Target, corrinoid adenosyltransferase from the Terrabacteria group: MPHYTRSGDDGSTTLWGGGRIPKDHPQPEAYGAIDEASAALGLGRALSTDPRTREIAIGIQRRLYLIMAELAVAPDKPVPDDFATSAEDVEELEAWASELESLAPPPQEFVLPGGSPGSAALDLARTTIRRAEREVVRLRGHGHPVNEETVRYLNRASSVLFDLARYEEQQAGVEAIRSRDSNPSSAARAAAQ

Starting minibinder, 63 residues: SVFDEVAAKHNLTEAQKASVRDMFDLVLERNGIDEDDPANNERLRTILEFIVAFQALMLGWPQ

Structure prediction before any mutation:
């Protein structure tokens, strides 16, 4: 039996707490972008050659799942505290970034994605998380309550995924593809933020 | 149990119960909530009702 309904065929969706809104409303755009980022991250996890890569990827996906739930709440309803992204969740990302940067120091120049299948997917996940962050900020700009730790989490997650992609390339025995010759530029790191 | 009560209330299939259980366990673990402590029962019900509503929305369950 198909795992779907026809309730969304008219270009609208239901929010938790009631009401129907257009699917292009900032709210479905935001949790839809998180969903897309998780799918990209899942692909990176599936293609990964390294257990640590998989552990970090699934940890992020689990938080993204709770973030989708957080964002699906109607604007006038509180997010249950048990789902809320916390400062400790952001600190976990910061600890992972420190670990990865120690194991695979990041290049000081712009990196072209695609060094390995796993790293390519992780770089895709990085860019989709950056877009998801923009959609969450846009949702806040429409007057919806947004947990600031969620915004911080998404920002830090994109940094972790940059590091994770480089770590995955190192573990796969490949070198990062640089956007320039042997003269490094700090611009590549600014673009990754 | 509160889980069985909510699952019965919403007439969840076995597959739906497994999906709800997975997310429920994630929330319990991250918050350090003892599912067997009766003092938590109302909190557990709130969490479960939210999970069911969210998963029904995202997975297109008839409700």
């Amino acid at each position: 039996m198909p795992h779907y309904t026809r309730s969304g065929d008219d270009g609208s969706t239901t929010l938790w707490g009631g009401g129907r809104i257009p699917k292009d409303h900032p709210q479905p755009e935001a949790y839809g972008a998180i969903d897309e980022a998780s799918a990209a991250l899942g692909l990176g996890r599936a293609l990964s050659t390294d257990p640590r890569t998989r552990e970090i990827a699934i940890g992020i996906q689990r938080r993204l799942y709770l973030i989708m739930a957080e964002l699906a709440v109607a604007p006038d309803k509180p997010v249950p505290d048990d789902f809320a992204t916390s400062a400790e969740d952001v600190e976990e990302l910061e600890a992972w970034a420190s670990e990865l940067e120690s194991l695979a120091p990041p290049p000081q120049e712009f990196v072209l994605p695609g060094g390995s299948p796993g790293s390519a997917a992780l770089d895709l996940a990085r860019t989709t998380i950056r877009r998801a962050e923009r959609e969450v900020v846009r949702l806040r700009g429409h007057g919806h309550p947004v947990n600031e730790e969620t915004v911080r989490y998404l920002n830090r997650a994109s940094s972790v995924l940059f590091d994770l992609a480089r770590y995955e390339e190192q573990q796969a025995g490949v070198e990062a593809i640089r956007s320039r010759d042997s003269n490094p530029s700090s611009a590549a790191r600014a673009a990754a933020q | 149990s509160v889980f069985d009560e909510v699952a019965a209330k919403h007439n969840l299939t076995e597959a739906q119960k497994a999906s709800v259980r997975d997310m429920f366990d994630l929330v319990l673990e991250r918050n350090g909530i003892d599912e067997d402590d009766p003092a938590n029962n109302e909190r557990l019900r709130t969490i479960l009702e939210f999970i069911v509503a969210f998963q029904a929305l995202m997975l297109g369950w008839p409700q």

The site centres on a helical stretch of the target carrying R62, R63, Y65, L66, M68, A69, A72 and V73. A loop containing K77 and P80 leads on to D82 and F83, and target Y31 lies nearby. The binder meets this surface with its second and third helices.

All structures and binding effects described here are computed predictions rather than measurements. Each design is compared with the parent sequence, the best one so far, and mutations always refer to the binder.

## Design 1: positions 47 and 54

I47V+F54W ranks worse than the starting sequence. Both mutations lie in helix 3. Valine keeps the contacts of I47 with target D82 and F83. Tryptophan still meets target M68, A69 and A72, but loses the contact F54 has with Y65. The larger ring may fit this surface poorly, although the shorter side chain at 47 could also contribute.

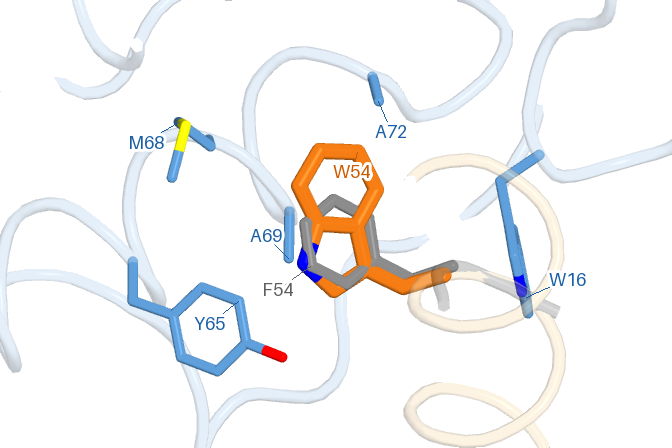
F54W beside target Y65, M68, A69 and A72, with the old side chain gray, the new one orange and target residues blue. Each close-up shows one of several predicted models, with close polar atoms joined by dashes; the text goes by what most predictions agree on, which may be fewer bonds.

## Design 2: positions 30 and 44

R30K+L44Q leaves the ranking about level and is not kept. In helix 2, lysine behaves much as arginine does, forming a salt bridge with target D89 while sitting near the positive charge of target R63. Position 44, in helix 3, has no lasting contact with the target as either leucine or glutamine.

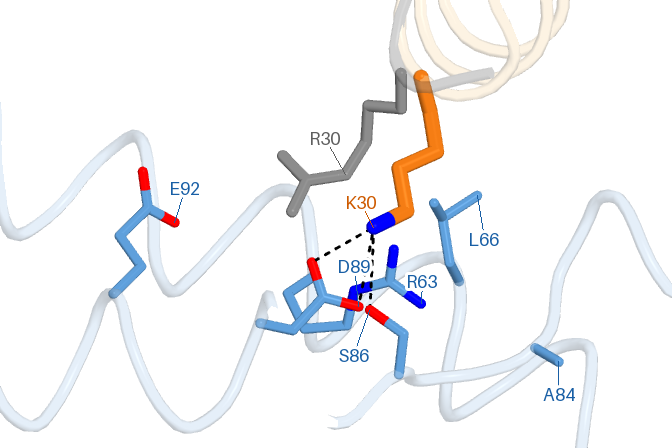
R30K with target R63, L66, D89 and E92.

## Design 3: positions 27 and 55

With V27H+Q55L, predicted affinity falls sharply. In the parent sequence, V27 rests against target D82 and F83, and Q55 hydrogen-bonds to target Y65. Histidine is bulkier and more polar than valine, and a leucine side chain cannot make that hydrogen bond. Either could be costly, but the variant cannot be placed reliably on the target, so its contacts are unknown.

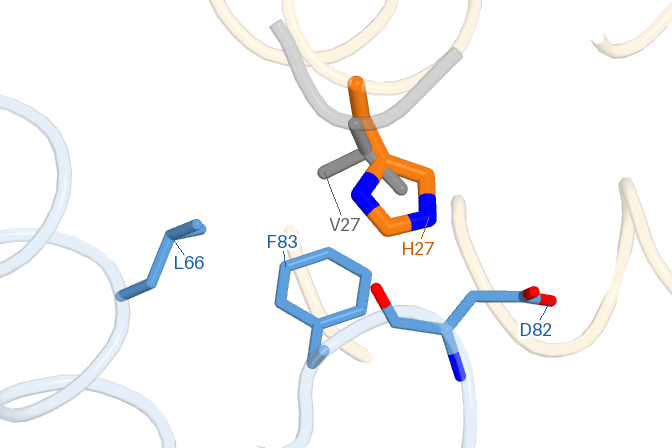
V27H with target L66, D82 and F83.

## Design 4: positions 30 and 47

R30F+I47L ranks about even with the parent sequence, which stays. Phenylalanine gives up the salt bridge to target D89, removes the like charge beside R63, and lies against R62, R63 and L66. Leucine adds target P80 to the D82 and F83 contacts, and binder V27 reaches target L66. The added packing may only offset the lost salt bridge, or the two mutations may cancel.

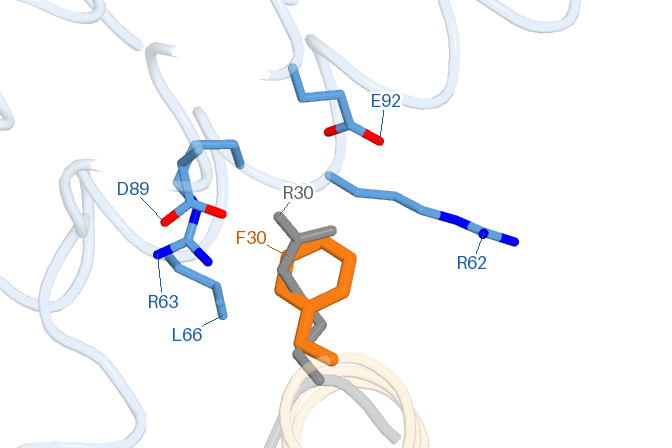
R30F with target R62, R63, L66 and D89.

## Design 5: positions 54 and 61

F54M+W61I underperforms in silico. The ring of F54 spans target Y65, M68, A69 and A72, whereas methionine retains only A69, with binder M58 picking up M68. In a binder loop, W61 merely grazes target H3 and T5, and isoleucine makes no consistent contact. Lost aromatic packing at 54 is therefore the likelier cause, though it is not tested alone.

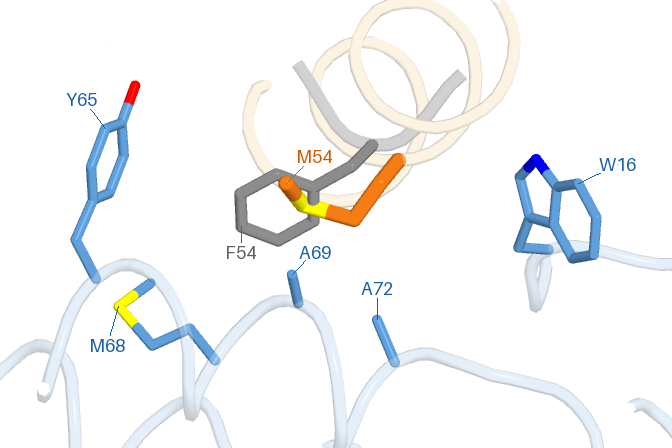
F54M with target Y65, M68, A69 and A72.

## Design 6: positions 26 and 43

L26W+R43Y ranks lower. Tryptophan touches target R62 and L66 just as leucine does. Tyrosine replaces the salt bridge from R43 to target D82 with packing against P80 and D82 and hydrogen bonds to D82 and the D81 backbone. Other contacts rearrange too: binder I33 gains target D82, while V27 and I47 lose it. The new neutral contacts may not repay the lost charge pair, and the bulk at 26 may also matter.

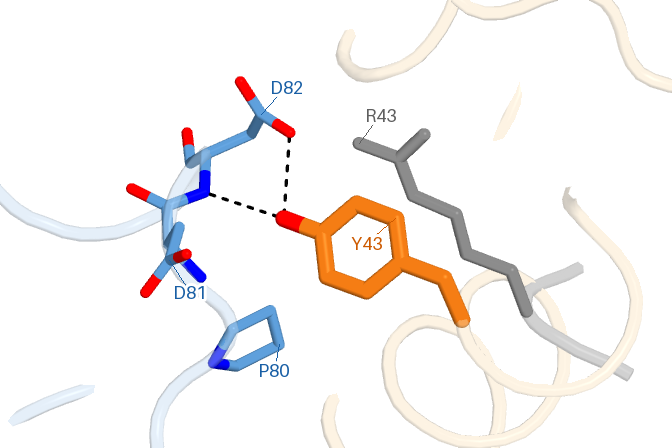
R43Y with target P80, D81 and D82.

## Design 7: positions 31 and 47

Predicted affinity falls with N31I+I47H. Binder N31 hydrogen-bonds to the backbone of target D82; isoleucine stays against that residue but cannot supply the bond. Histidine at 47 keeps target F83 and exchanges D82 for P80, and binder V27 also loses D82. A looser hold around this aspartate is a plausible explanation.

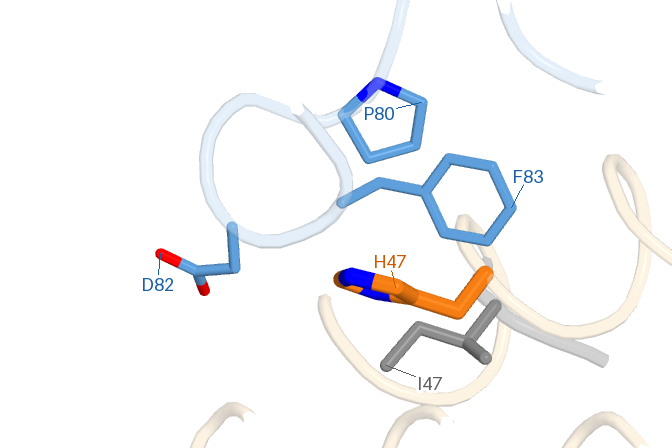
I47H with target P80, D82 and F83.

## Design 8: positions 31 and 43

N31Q+R43E ranks far worse, and no dependable binding arrangement emerges. Both original residues engage target D82, N31 through a hydrogen bond to its backbone and R43 through a salt bridge. Glutamate would turn that attraction into repulsion, while the longer glutamine could misplace the hydrogen-bonding amide. Their shares of the loss cannot be separated.

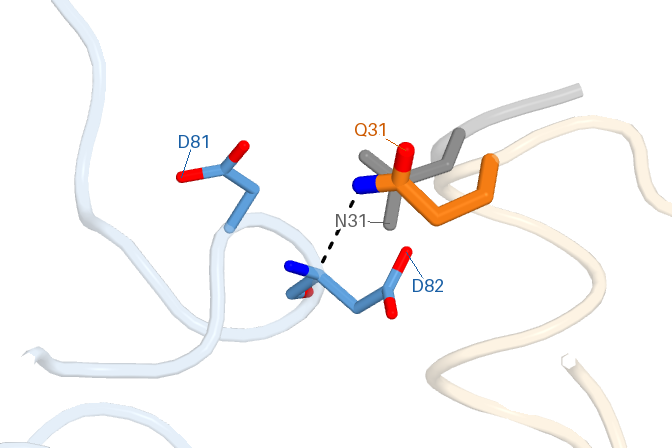
N31Q with target D81 and D82.

## Design 9: positions 10 and 57

H10Y+L57K outperforms the parent sequence in silico, and both mutations carry forward. Where L57 touches target T14, lysine lies along Y31 and A72 and hydrogen-bonds to the A72 backbone. Its long chain can pack while its amine reaches a carbonyl oxygen. Binder A53 also switches from target W16 to K77. Position 10, in helix 1, has no persistent target contact before or after, so lysine seems the likelier contributor, though an indirect effect of tyrosine remains possible.

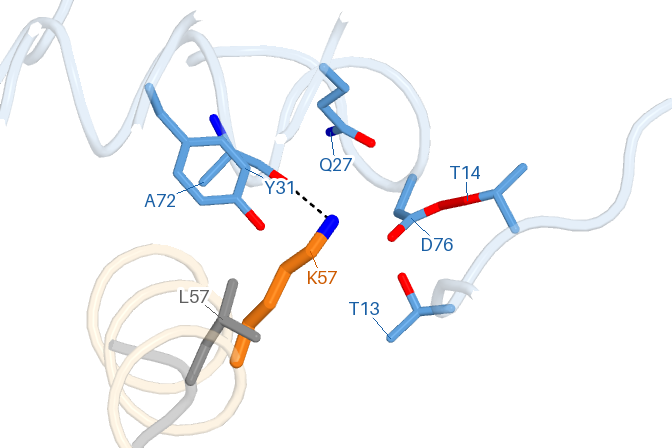
L57K with target T14, Q27, Y31 and A72.

## Design 10: positions 57 and 58

K57F+M58L makes little difference to the ranking and is set aside. Phenylalanine loses the hydrogen bond to target A72 but spreads across T14, L15 and W16 as well as Y31 and A72. Leucine at 58 trades target Y31 for M68. Binder F50, A53 and F54 gain target W16, while the first two lose K77. Broader nonpolar packing may roughly balance what is given up.

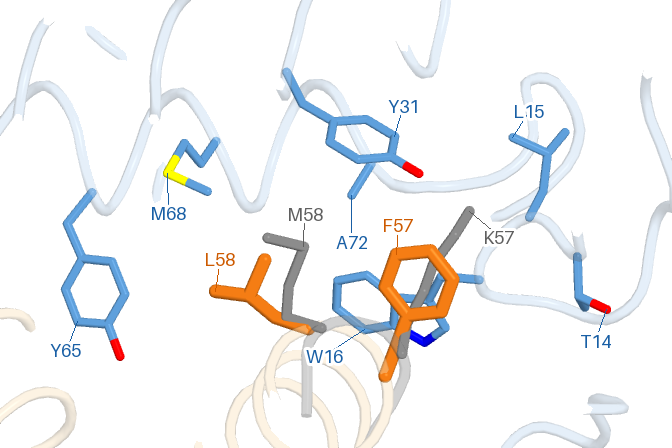
K57F+M58L with target T14, L15, W16, Y31, M68 and A72.

## Design 11: positions 27 and 53

V27F+A53Y underperforms by a wide margin in silico. Aromatic rings replace two small side chains: V27, beside target D82 and F83, and A53, against target V73 and K77. Crowding at either spot is a reasonable guess, but the modelled placement is too uncertain to show it.

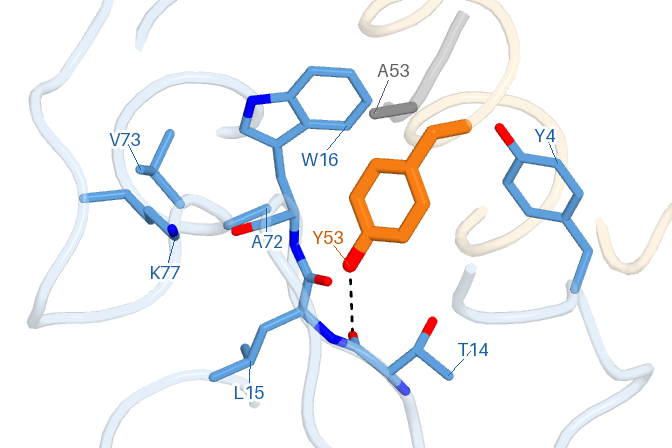
A53Y with target W16, A72, V73 and K77.

## Design 12: positions 50 and 58

F50V+M58V ranks higher and becomes the parent sequence. F50 reaches target A69, E70, V73, K77, V79, P80 and F83, whereas valine touches only V73 and F83. Position 58 keeps target Y31, but binder K57 loses it, and A53 draws back from target V73. The contacts do not explain the gain. Smaller side chains might let helix 3 settle with less strain, but neither mutation can be credited alone.

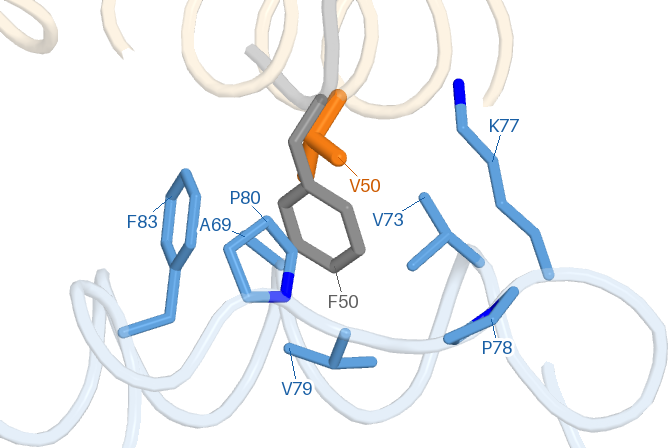
F50V with target A69, V73, K77, V79, P80 and F83.

## Design 13: positions 53 and 57

Predicted affinity falls steeply for A53K+K57Q. A53 only brushes target V73, while the longer lysine leans on target W16. Glutamine at 57 hydrogen-bonds to target Y31 in place of the A72 backbone, and the binder shifts on the target. Extra bulk at 53, loss of the backbone bond, or both may drive that movement.

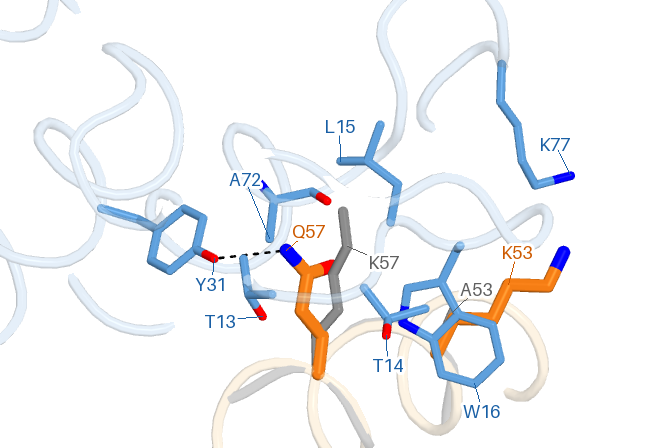
A53K+K57Q with target W16, Y31, A72 and K77, the old binder superimposed on the new pose.

## Design 14: positions 49 and 53

E49I+A53Q ranks worse than the parent sequence. E49 makes only glancing contact with target K77, and isoleucine finds no regular partner. Glutamine at 53 reaches target W16, as lysine does in the previous design. Longer side chains may suit this position poorly, although removing a negative charge near K77 could also hurt.

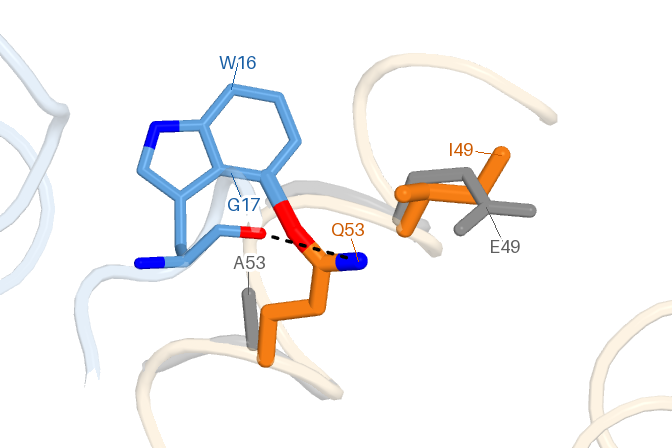
E49I+A53Q with target W16 and G17, the old binder superimposed on the new pose.

## Design 15: positions 26 and 58

With L26D+V58M, predicted affinity is essentially unchanged, so the parent sequence stands. Aspartate keeps target R62 but loses the nonpolar contact with L66. Methionine at 58 touches target D35 as well as Y31. Elsewhere, binder R30 gains target L66 and E49 forms a salt bridge with target K77, so gains and losses may balance.

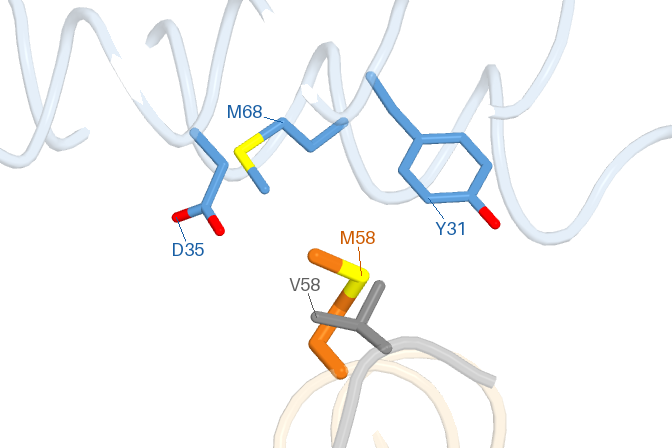
V58M with target Y31, D35 and M68.

## Design 16: position 30

Predicted affinity rises with R30M, which is carried forward. In this parent sequence, R30 sits near target R63 without its earlier salt bridge to D89. Methionine removes that like charge and nestles against target R62, R63 and L66. Binder V27 exchanges target D82 for L66, M23 loses L66, and E49 pairs with target K77.

Here the gain belongs to a single mutation. Relief of repulsion and flexible packing along the arginine stems probably account for it. Phenylalanine makes similar contacts in design 4 without a gain, but there it displaces a salt bridge and comes with I47L.

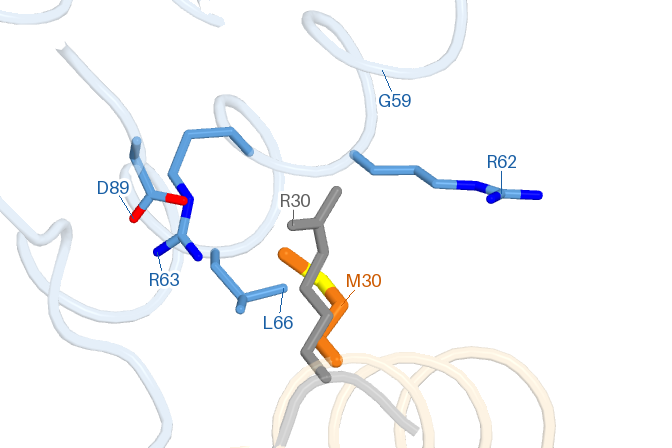
R30M with target R62, R63, L66 and D89.

## Design 17: positions 27 and 31

V27S+N31P ranks far lower, with no trustworthy model of the complex. Serine offers little of the nonpolar surface that V27 presents to target L66 and F83. Proline cannot reproduce the hydrogen bond from N31 to the target D82 backbone, and it may also distort helix 2.

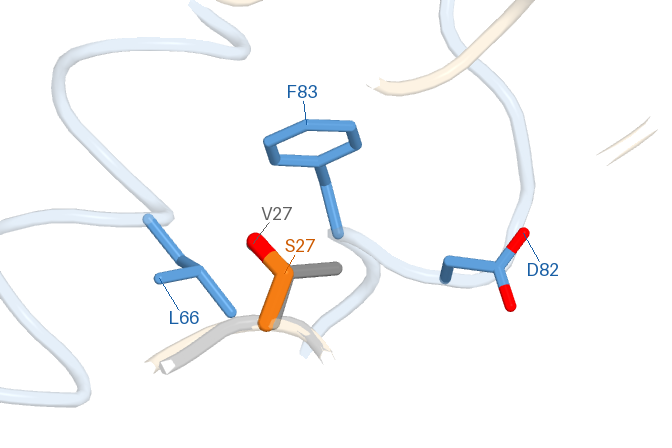
V27S with target L66, D82 and F83, the variant superimposed on the earlier design's pose.

## Design 18: positions 26 and 31

L26E+N31Y heavily underperforms the parent sequence in silico. Glutamate forms a salt bridge with target R62 but gives up leucine's contacts with Y65 and L66. The new tyrosine keeps a hydrogen bond to the target D82 backbone and adds one to R63, yet binder V27 loses both target L66 and F83. The added polar bonds appear to be poor compensation for the nonpolar packing lost along helix 2.

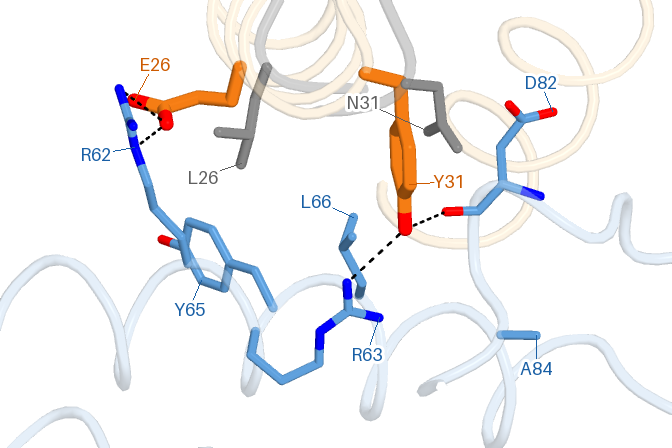
L26E+N31Y with target R62, R63, Y65, L66 and D82.

## The resulting binder

The best sequence is that of design 16: SVFDEVAAKYNLTEAQKASVRDMFDLVLEMNGIDEDDPANNERLRTILEVIVAFQAKVLGWPQ

It carries H10Y+R30M+F50V+L57K+M58V, ranks far better than the start, and has a confidently predicted interface.

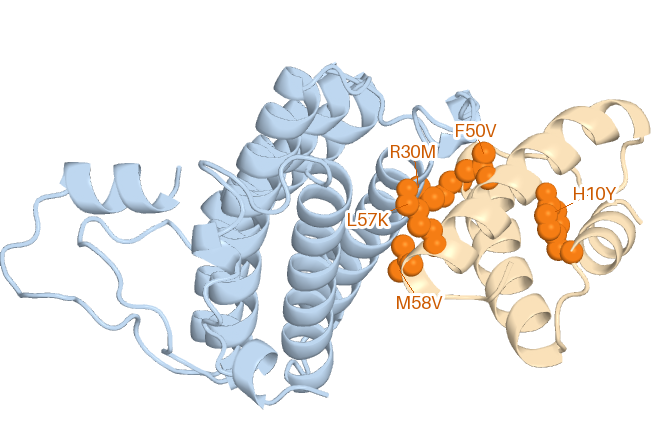
The whole final complex, with the target pale blue, the binder pale orange and side chains that differ from the start as orange spheres.

## What the target wants

Along helix 2, the predictions favor moderately sized nonpolar side chains: M23, L26, V27 and M30 together cover target R62, R63, Y65, L66 and F83. Methionine at 30 has the most direct support. Around target D82 they favor polar partners, with N31 bonding to its backbone and R43 pairing with its charge.

Along helix 3, they favor aliphatic I47, V50 and I51 against target F83, a phenylalanine at 54 across target Y65, M68, A69 and A72, and a nonpolar residue at 58 beside target Y31. Polar contacts border this patch: binder E49 pairs with target K77, Q55 bonds to target Y65, and K57 bonds to target Q27 and the A72 backbone.

The predictions argue against bulky or polar residues at 27, long side chains at 53, and replacing N31, R43 or F54, although these lessons come from paired mutations. Additional contacts alone are a poor guide, since designs that add hydrogen bonds while disturbing existing packing or a charge pair can still rank lower.